# Swapping side chains on a minibinder for an anti-sigma factor antagonist

The target is an anti-sigma factor antagonist from Verrucomicrobiota, possibly a single domain of it.

Target sequence: MKPTVRTHPNAVVIELEGDADLATVPEFQKIVREQMKAGVKRLIIDFTKVTFVNTPVWAVVVEYYQHASSSGTEFALAGIQGRVDASFKIVRLGDFITHLPTVEAALTATDLTSKR

Starting binder: SKEEEEEDDDDDEIEEIYEEKLQDRISFAEFLLRRAKKKGDDSKKVKKLEKALKEVKAAGGKKKFLAPRYRRAFRKLFRALRELIRDSN

Folding the sequences together gives this model.
Amino acid sequence: MKPTVRTHPNAVVIELEGDADLATVPEFQKIVREQMKAGVKRLIIDFTKVTFVNTPVWAVVVEYYQHASSSGTEFALAGIQGRVDASFKIVRLGDFITHLPTVEAALTATDLTSKR
Amino acid sequence: SKEEEEEDDDDDEIEEIYEEKLQDRISFAEFLLRRAKKKGDDSKKVKKLEKALKEVKAAGGKKKFLAPRYRRAFRKLFRALRELIRDSN
């Protein structure tokens, strides 16, 4: 699976698809790092088309949550459902990371920095 | 005693978790620790997580998740995970 980058006026959406596993981590990490270097104001990870997420991907998500928190970049997850929602709850990231039902909600939200 | 009251609260949370979900949390903690070490993070929080993981592995085996020692080790792991993920303030 290869992540797709969608650019919006004040946000970037990184679309994941299929199974997000260890093989995905290098490409995902590279893309997020590039967007952070570019100074993106809002970074959204789109799980809408994702069927499964394993723990290496969640560990990368934690790292970029922490990096965004320290740099002032707004960071949110979108479209978490089904098996992905079950695994998201197991790792208990909802206490720390803003997550919204849809990418549209994440793009239109006024402030994504409320989860501290 | 107050220590027993705290253990009872944590034990109730652990008892609600299926063994498969516990292994997923162990794997998550292992990946977080590995990545922190790769970045050279030698902080107190990282050392605490590493110790908690060693205790869970030393206490565990198949069907040992209900044993008091195993539950206690898992409680420490959950606390160390929460501390590591939360910003250091």

All structures here are predicted, and every verdict on binding is computed from their interfaces rather than measured.

## Candidate 1

Swapping Arg25→Trp in the binder's first helix leaves predicted binding about the same. Arginine packs against the target's Ile90 and Arg92, placing two positive charges close together. Tryptophan removes that repulsion and the Arg92 packing, while keeping the Ile90 contact and a hydrogen bond to its backbone. Gain and loss may cancel, and the starting binder remains the parent sequence.

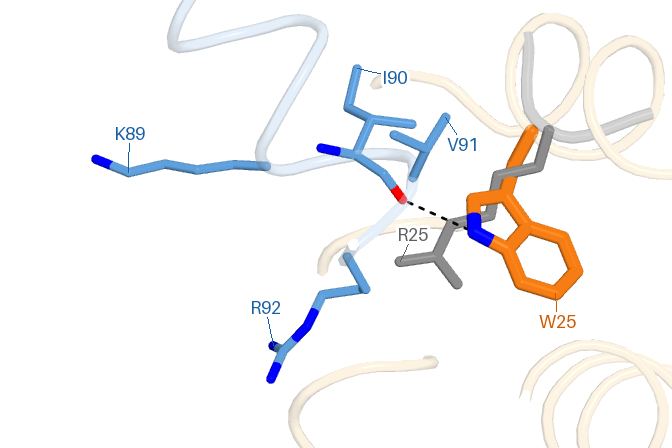
Arg25→Trp beside target Ile90 and Arg92, with the old side chain gray, the new one orange and target residues blue. The close-ups each come from a single predicted structure, whose polar contacts are dashed; the text follows the consensus of the predictions, so the two can differ.

## Candidate 2

With Lys21→Arg and Arg86→Lys, predicted binding hardly moves. In the parent, Lys21 rests on target Ile90 and the loop residue Arg86 on target Phe96. Both swaps keep a long, positive side chain, which may explain the tolerance, though the new pose is too uncertain to check. Neither is kept.

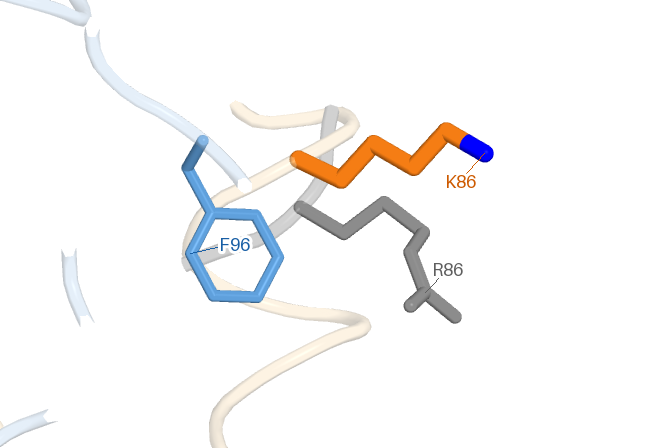
Arg86→Lys near target Phe96.

## Candidate 3

Phe31→Tyr and Lys39→Tyr, both in the first helix, also make no real difference to predicted binding. Phe31 lies against target Pro56 and Ala59, while Lys39 only grazes target Glu63. Tyrosine preserves the ring at 31, but there is no reliable pose to show how it sits. The parent sequence stands.

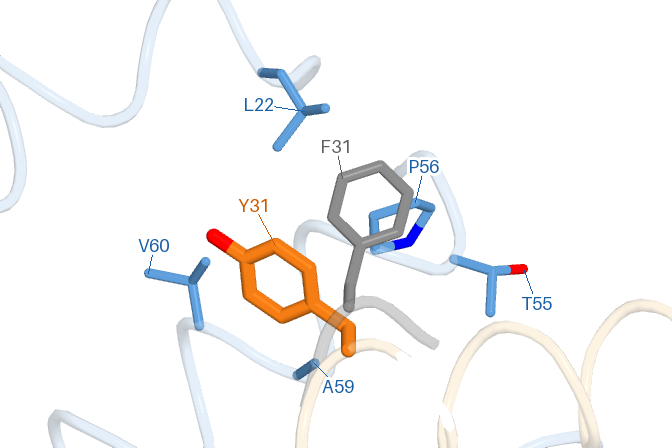
Phe31→Tyr with target Leu22, Thr55, Pro56, Ala59 and Val60.

## Candidate 4

Phe78→Gln, in the binder's third helix, makes predicted binding stronger. Neither side chain touches the target consistently, so contacts don't explain the gain. Trading a greasy ring for a polar, helix-friendly residue might help the binder's own structure, but that is a guess. This becomes the parent sequence.

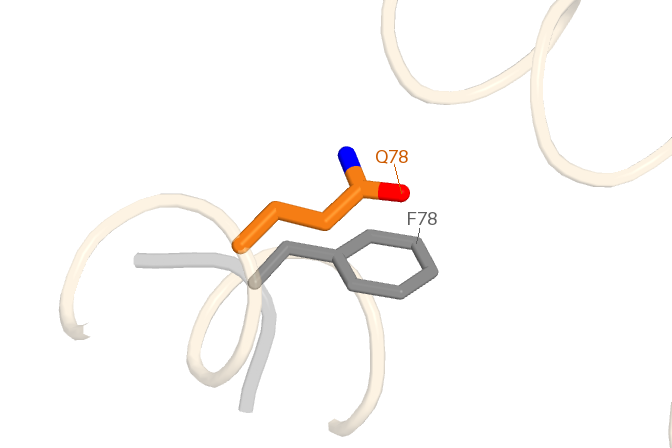
Phe78→Gln, with no target residue close enough to draw.

## Candidate 5

Combine Phe28→Asn with Ser88→Thr and predicted binding is much weaker. Phe28, in the first helix, sits in a largely hydrophobic patch formed by target Thr55, Trp58, Ala59, Val62, Val91 and Leu93. Ser88, in the binder's tail, touches target Gln66. The variant cannot be placed reliably, but a small polar amide is a poor substitute for that ring and is the likelier cause. Both swaps are dropped.

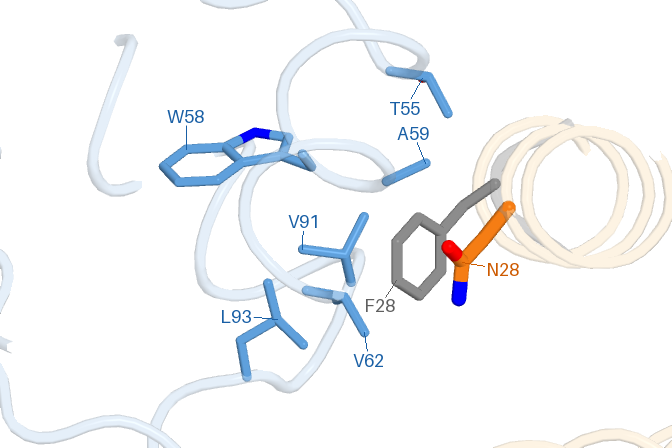
Phe28→Asn, laid onto the parent's pose, among target Trp58, Ala59, Val62, Val91 and Leu93.

## Candidate 6

Ser27→Val with Phe28→Lys gives far weaker predicted binding, so the parent stays. Ser27 merely brushes target Thr55, making it the lesser suspect. Lysine at 28 would bring a charge into the hydrophobic patch, where shedding its water is costly. That is an inference, since the pose is unresolved.

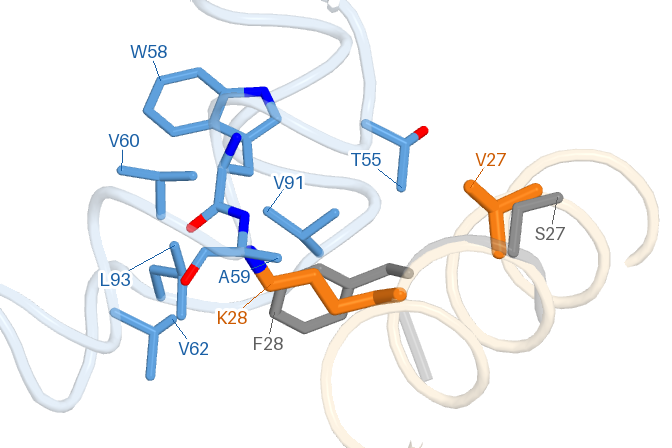
Phe28→Lys and Ser27→Val, laid onto the parent's pose, near target Thr55, Trp58, Val62 and Val91.

## Candidate 7

For Lys21→Val plus Arg86→Ser, predicted binding is weaker and the pair is discarded. Both swaps remove a positive charge and shorten a side chain that leans on the target, at Ile90 and Phe96 respectively. Since candidate 2 is tolerated, reach or charge may matter, but no dependable pose shows which position pays the price.

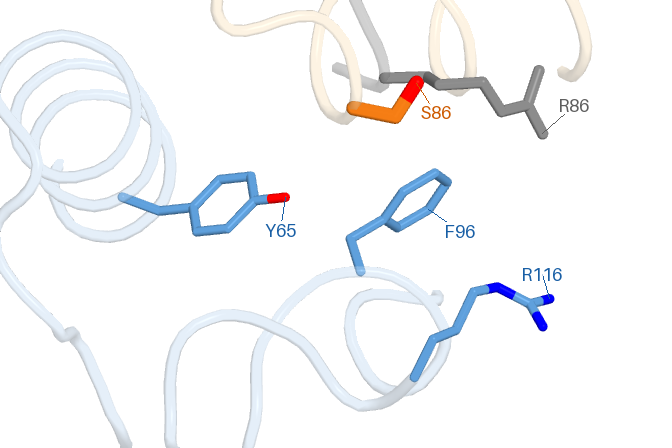
Arg86→Ser near target Tyr65, Phe96 and Arg116.

## Candidate 8

Arg86→Trp and Ser88→Gln weaken predicted binding as well. The original tail residues touch target Phe96 and Gln66. Tryptophan could in principle stack on phenylalanine, but the model settles on no clear arrangement, and extra bulk or lost charge could be the problem. The parent sequence is unchanged.

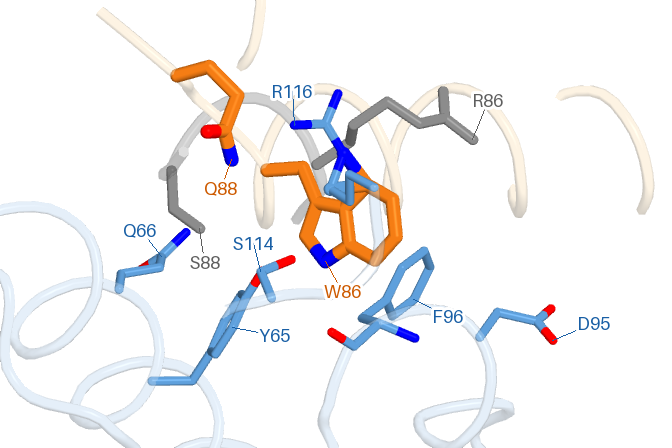
Arg86→Trp and Ser88→Gln near target Tyr65, Gln66, Phe96 and Arg116.

## Candidate 9

With Asp24→Glu and Arg35→Tyr in the first helix, predicted binding is much stronger. Asp24 hardly reaches target Thr55 and Ile90, whereas the longer glutamate packs against Ile90. Arg35 touches target Val60 and forms a salt bridge with Glu63. Tyrosine gives up the bridge, lies across target Ala59 and Val60, and hydrogen bonds to the backbone of Pro56. Binder Ser27 also gains a hydrogen bond to target Thr55.

A ring with a polar tip plausibly suits this small nonpolar surface better than a charged chain does, though the two swaps share the credit. Both enter the parent sequence.

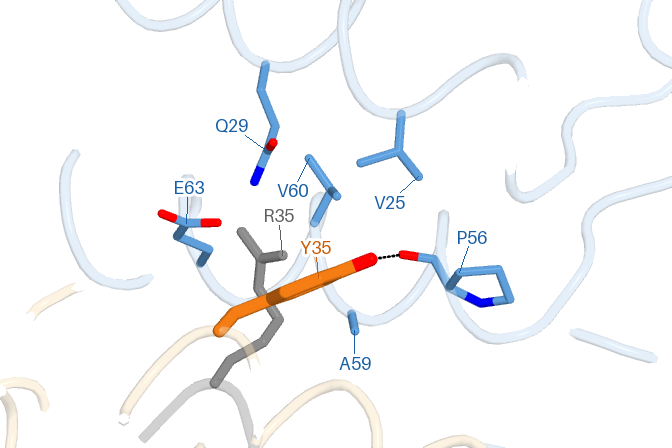
Arg35→Tyr with target Pro56, Ala59, Val60 and Glu63.

## Candidate 10

Lys21→Asp, Val46→Ile and Ala67→Val together yield weaker predicted binding. Asp21 still touches target Ile90, and binder Glu24 even gains a hydrogen bond to target Ser87. Positions 46, in the second helix, and 67, in a loop, stay off the interface. The contacts don't account for the decline, which might reflect the charge reversal or altered packing within the binder. None is kept.

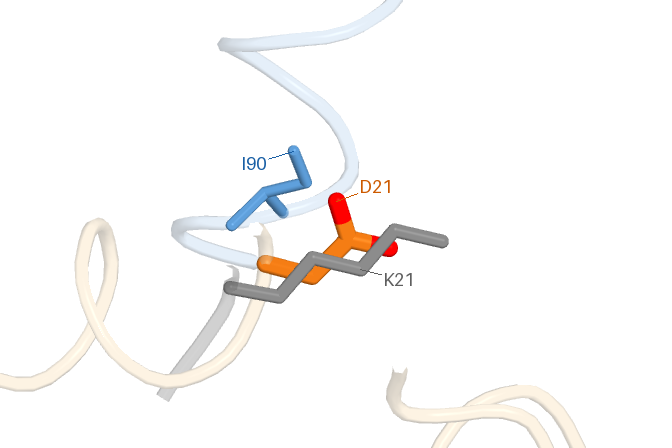
Lys21→Asp beside target Ile90.

## Candidate 11

After Arg25→Val and Arg82→Ala, predicted binding is essentially level. Valine still packs on target Ile90 but loses the backbone hydrogen bond, along with both the packing and the repulsion at target Arg92. Ala82, in the third helix, still touches target Phe96, and binder Glu24 picks up target Ser87. Neither arginine seems essential, but the parent keeps both.

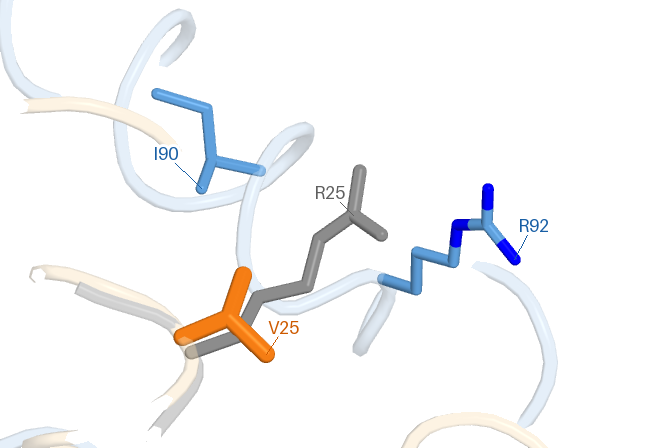
Arg25→Val near target Ile90 and Arg92.

## Candidate 12

Lys21→Leu with Phe28→Leu makes predicted binding far weaker. Leu21 retains the contact with target Ile90. Leu28 reaches target Thr55, Trp58 and Ala59 but loses Val62, Val91 and Leu93. Nearby, binder Ser27 loses its hydrogen bond to target Thr55, and binder Phe31 comes off target Leu22. The swap at 21 could contribute, but position 28 appears to need the ring's size and shape as well as its hydrophobicity. The parent stays.

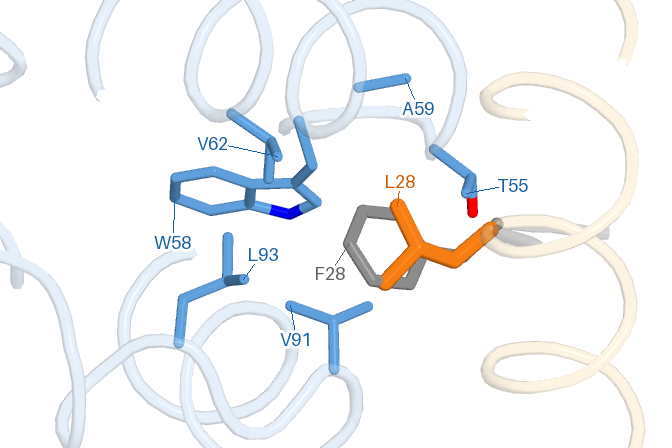
Phe28→Leu among target Thr55, Trp58, Ala59, Val62, Val91 and Leu93.

## Candidate 13

A large drop in predicted binding follows Ser27→Asn, Tyr35→Glu and Arg82→Lys. The original residues engage target Thr55, the Pro56 to Val60 stretch, and Phe96, respectively. With no trustworthy pose, blame is hard to assign. Glutamate at 35 is a reasonable suspect, because it removes the ring and could put a negative charge near target Glu63. All three are set aside.

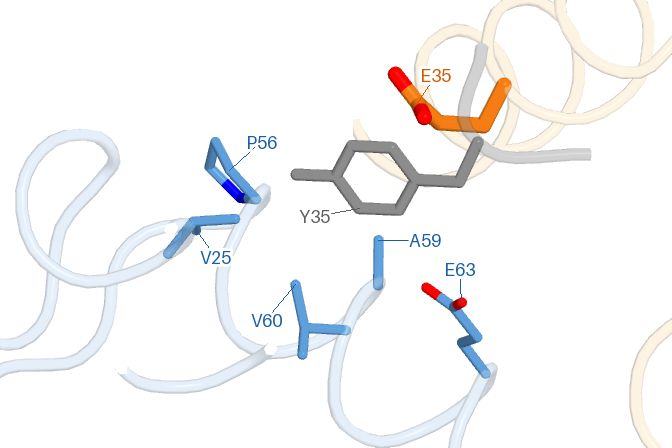
Tyr35→Glu near target Pro56, Ala59, Val60 and Glu63.

## Candidate 14

Phe31→Pro and Tyr35→Ala leave predicted binding much weaker, and neither is adopted. The swaps remove rings on successive helical turns, which cover target Leu22, Pro56, Ala59 and Val60. Proline also lacks the backbone NH that a helix needs. The pose is uncertain, so lost packing and a distorted helix both remain possible.

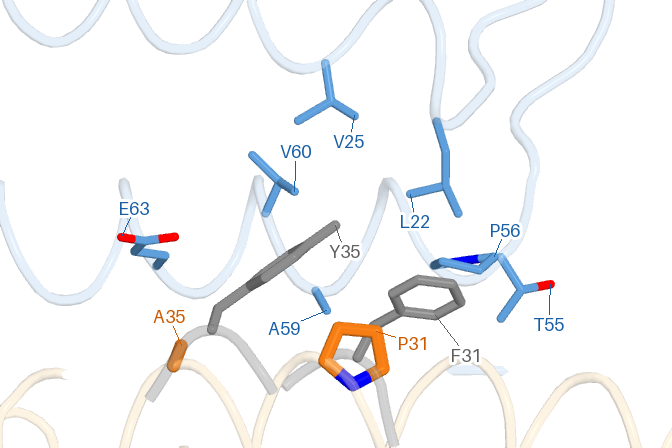
Phe31→Pro and Tyr35→Ala opposite target Leu22, Pro56, Ala59 and Val60.

## Candidate 15

With Phe28→Asp, Leu84→His and Ile85→Met, predicted binding is again far weaker. At the end of the third helix, Leu84 makes a backbone hydrogen bond to target Gln66, and Ile85 packs against target Val62, Tyr65, Leu93 and Phe96. Changing them may hurt, and there is no credible pose to consult. Still, a carboxylate is badly matched to the hydrophobic patch at 28, where every replacement so far accompanies a steep decline. The parent is retained.

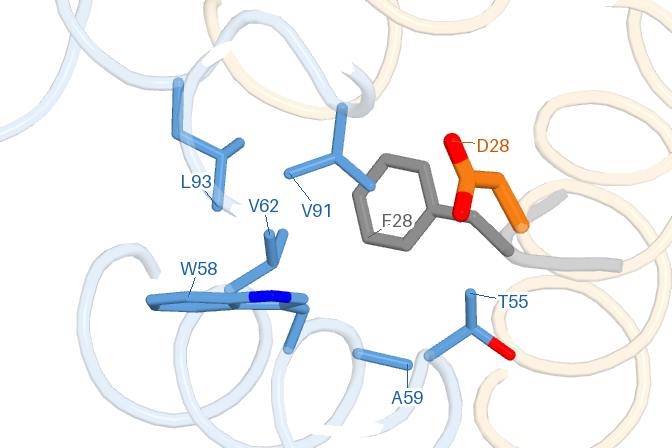
Phe28→Asp, laid onto the parent's pose, among target Trp58, Ala59, Val62, Val91 and Leu93.

## Candidate 16

Asn89→Gln, at the binder's last residue, leaves predicted binding where it is. Neither amide makes a lasting target contact, so the extra methylene has little to act on. The swap is not taken up here.

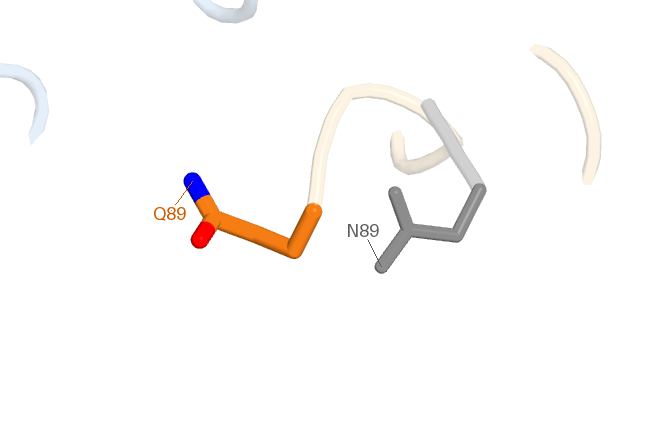
Asn89→Gln, with the parent laid onto the new pose and no target residue close enough to draw.

## Candidate 17

Glu24→Met, Leu84→Ile and Asn89→Gln produce stronger predicted binding. Methionine packs on target Ile90 as glutamate does, but without a charge against that nonpolar side chain. Ile84 preserves the backbone hydrogen bond to target Gln66, Gln89 skims target Ser70, and binder Ile85 loses target Tyr65. Since Asn89→Gln alone is neutral, the gain probably comes from 24 or 84. All three carry forward.

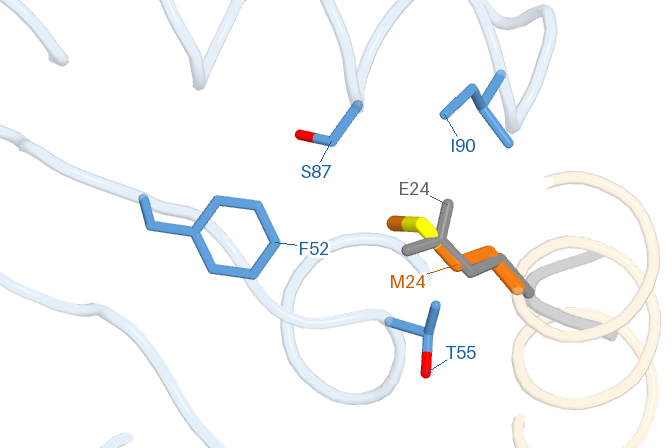
Glu24→Met near target Phe52, Thr55, Ser87 and Ile90.

## Candidate 18

Met24→Tyr and Ile84→Asn make predicted binding stronger still. Where methionine touches only target Ile90, tyrosine packs among Phe52, Thr55, Trp58, Ser87, Ile90 and Val91. It also hydrogen bonds to target Trp58, Ser87 and the backbone of Val53. Asn84 keeps the backbone bond to target Gln66, and binder Ile85 adds another, while binder Phe28 loses target Leu93.

Tyrosine seems well matched to a pocket with hydrophobic walls and polar partners for its hydroxyl. It is the likelier source of the gain, although it is not tested alone. This is the new parent sequence.

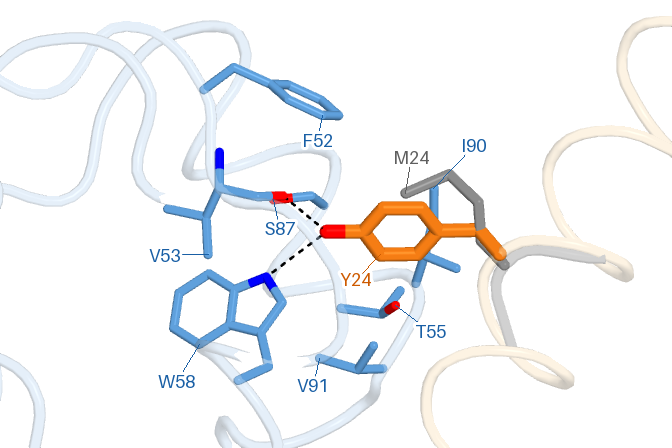
Met24→Tyr among target Phe52, Val53, Trp58, Ser87, Ile90 and Val91.

## Candidate 19

Under Tyr24→Glu, Asp41→Gln and Lys48→Tyr, predicted binding is weaker. Glutamate holds on to target Ile90 and a hydrogen bond with Ser87 but leaves the rest of the pocket empty, and binder Phe31 loses target Thr55. Positions 41, in a loop, and 48, in the second helix, make no regular target contact. That points to the missing ring at 24, and the swaps are dropped.

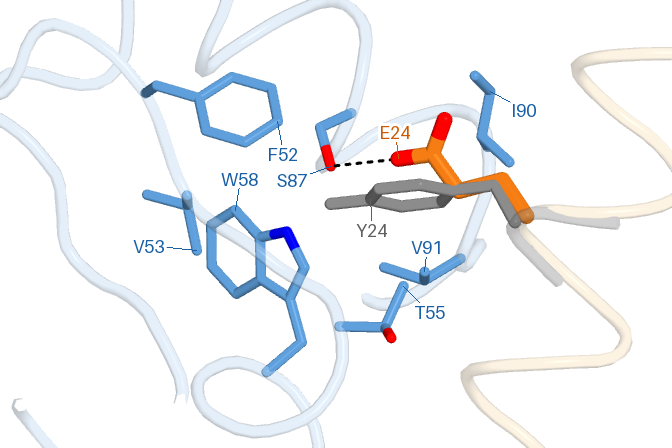
Tyr24→Glu among target Phe52, Val53, Trp58, Ser87, Ile90 and Val91.

## The resulting design

Candidate 18 is the best overall, with a confidently modelled interface and much stronger predicted binding than the start. Its net swaps are Asp24→Tyr, Arg35→Tyr, Phe78→Gln, Leu84→Asn and Asn89→Gln.

Final binder: SKEEEEEDDDDDEIEEIYEEKLQYRISFAEFLLRYAKKKGDDSKKVKKLEKALKEVKAAGGKKKFLAPRYRRAFRKLQRALRENIRDSQ

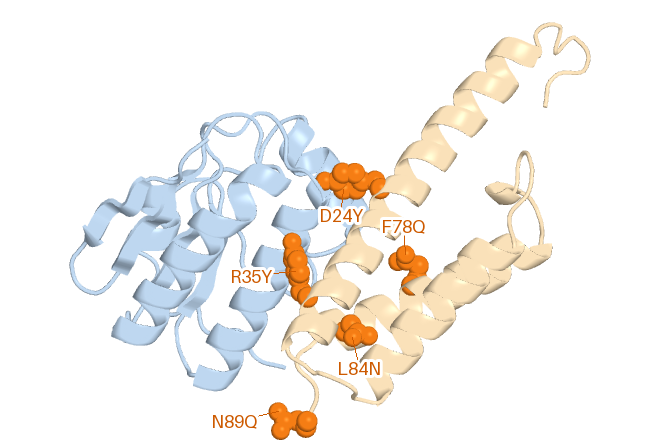
The final complex, with the target pale blue, the binder pale orange and side chains that differ from the start as orange spheres.

## What this target wants

The predictions favor a stripe of aromatic residues along the binder's first helix. Phe28 covers the hydrophobic patch around target Trp58, Val62 and Val91. Tyr24 fills the neighboring pocket, and Tyr35 lies over target Ala59 and Val60, each pairing ring packing with hydrogen bonding. Phe31 covers target Leu22 and Pro56, and tyrosine appears tolerable there. Binder Ser27 adds a small polar contact with target Thr55.

On the third helix, the models support a hydrophobic Ile85 against target Val62, Leu93 and Phe96. Position 84 bonds to target Gln66 through the backbone and accepts varied side chains, while glutamine is preferred to phenylalanine at 78 for reasons the contacts don't reveal. Long, positive residues look safest at binder positions 21 and 86, whereas 25, 82 and 89 seem forgiving.

The predictions argue against smaller or charged residues at 28, losing the rings at 24 or 35, and proline at 31. Most of that evidence comes from combined swaps, and it is most consistent for Phe28.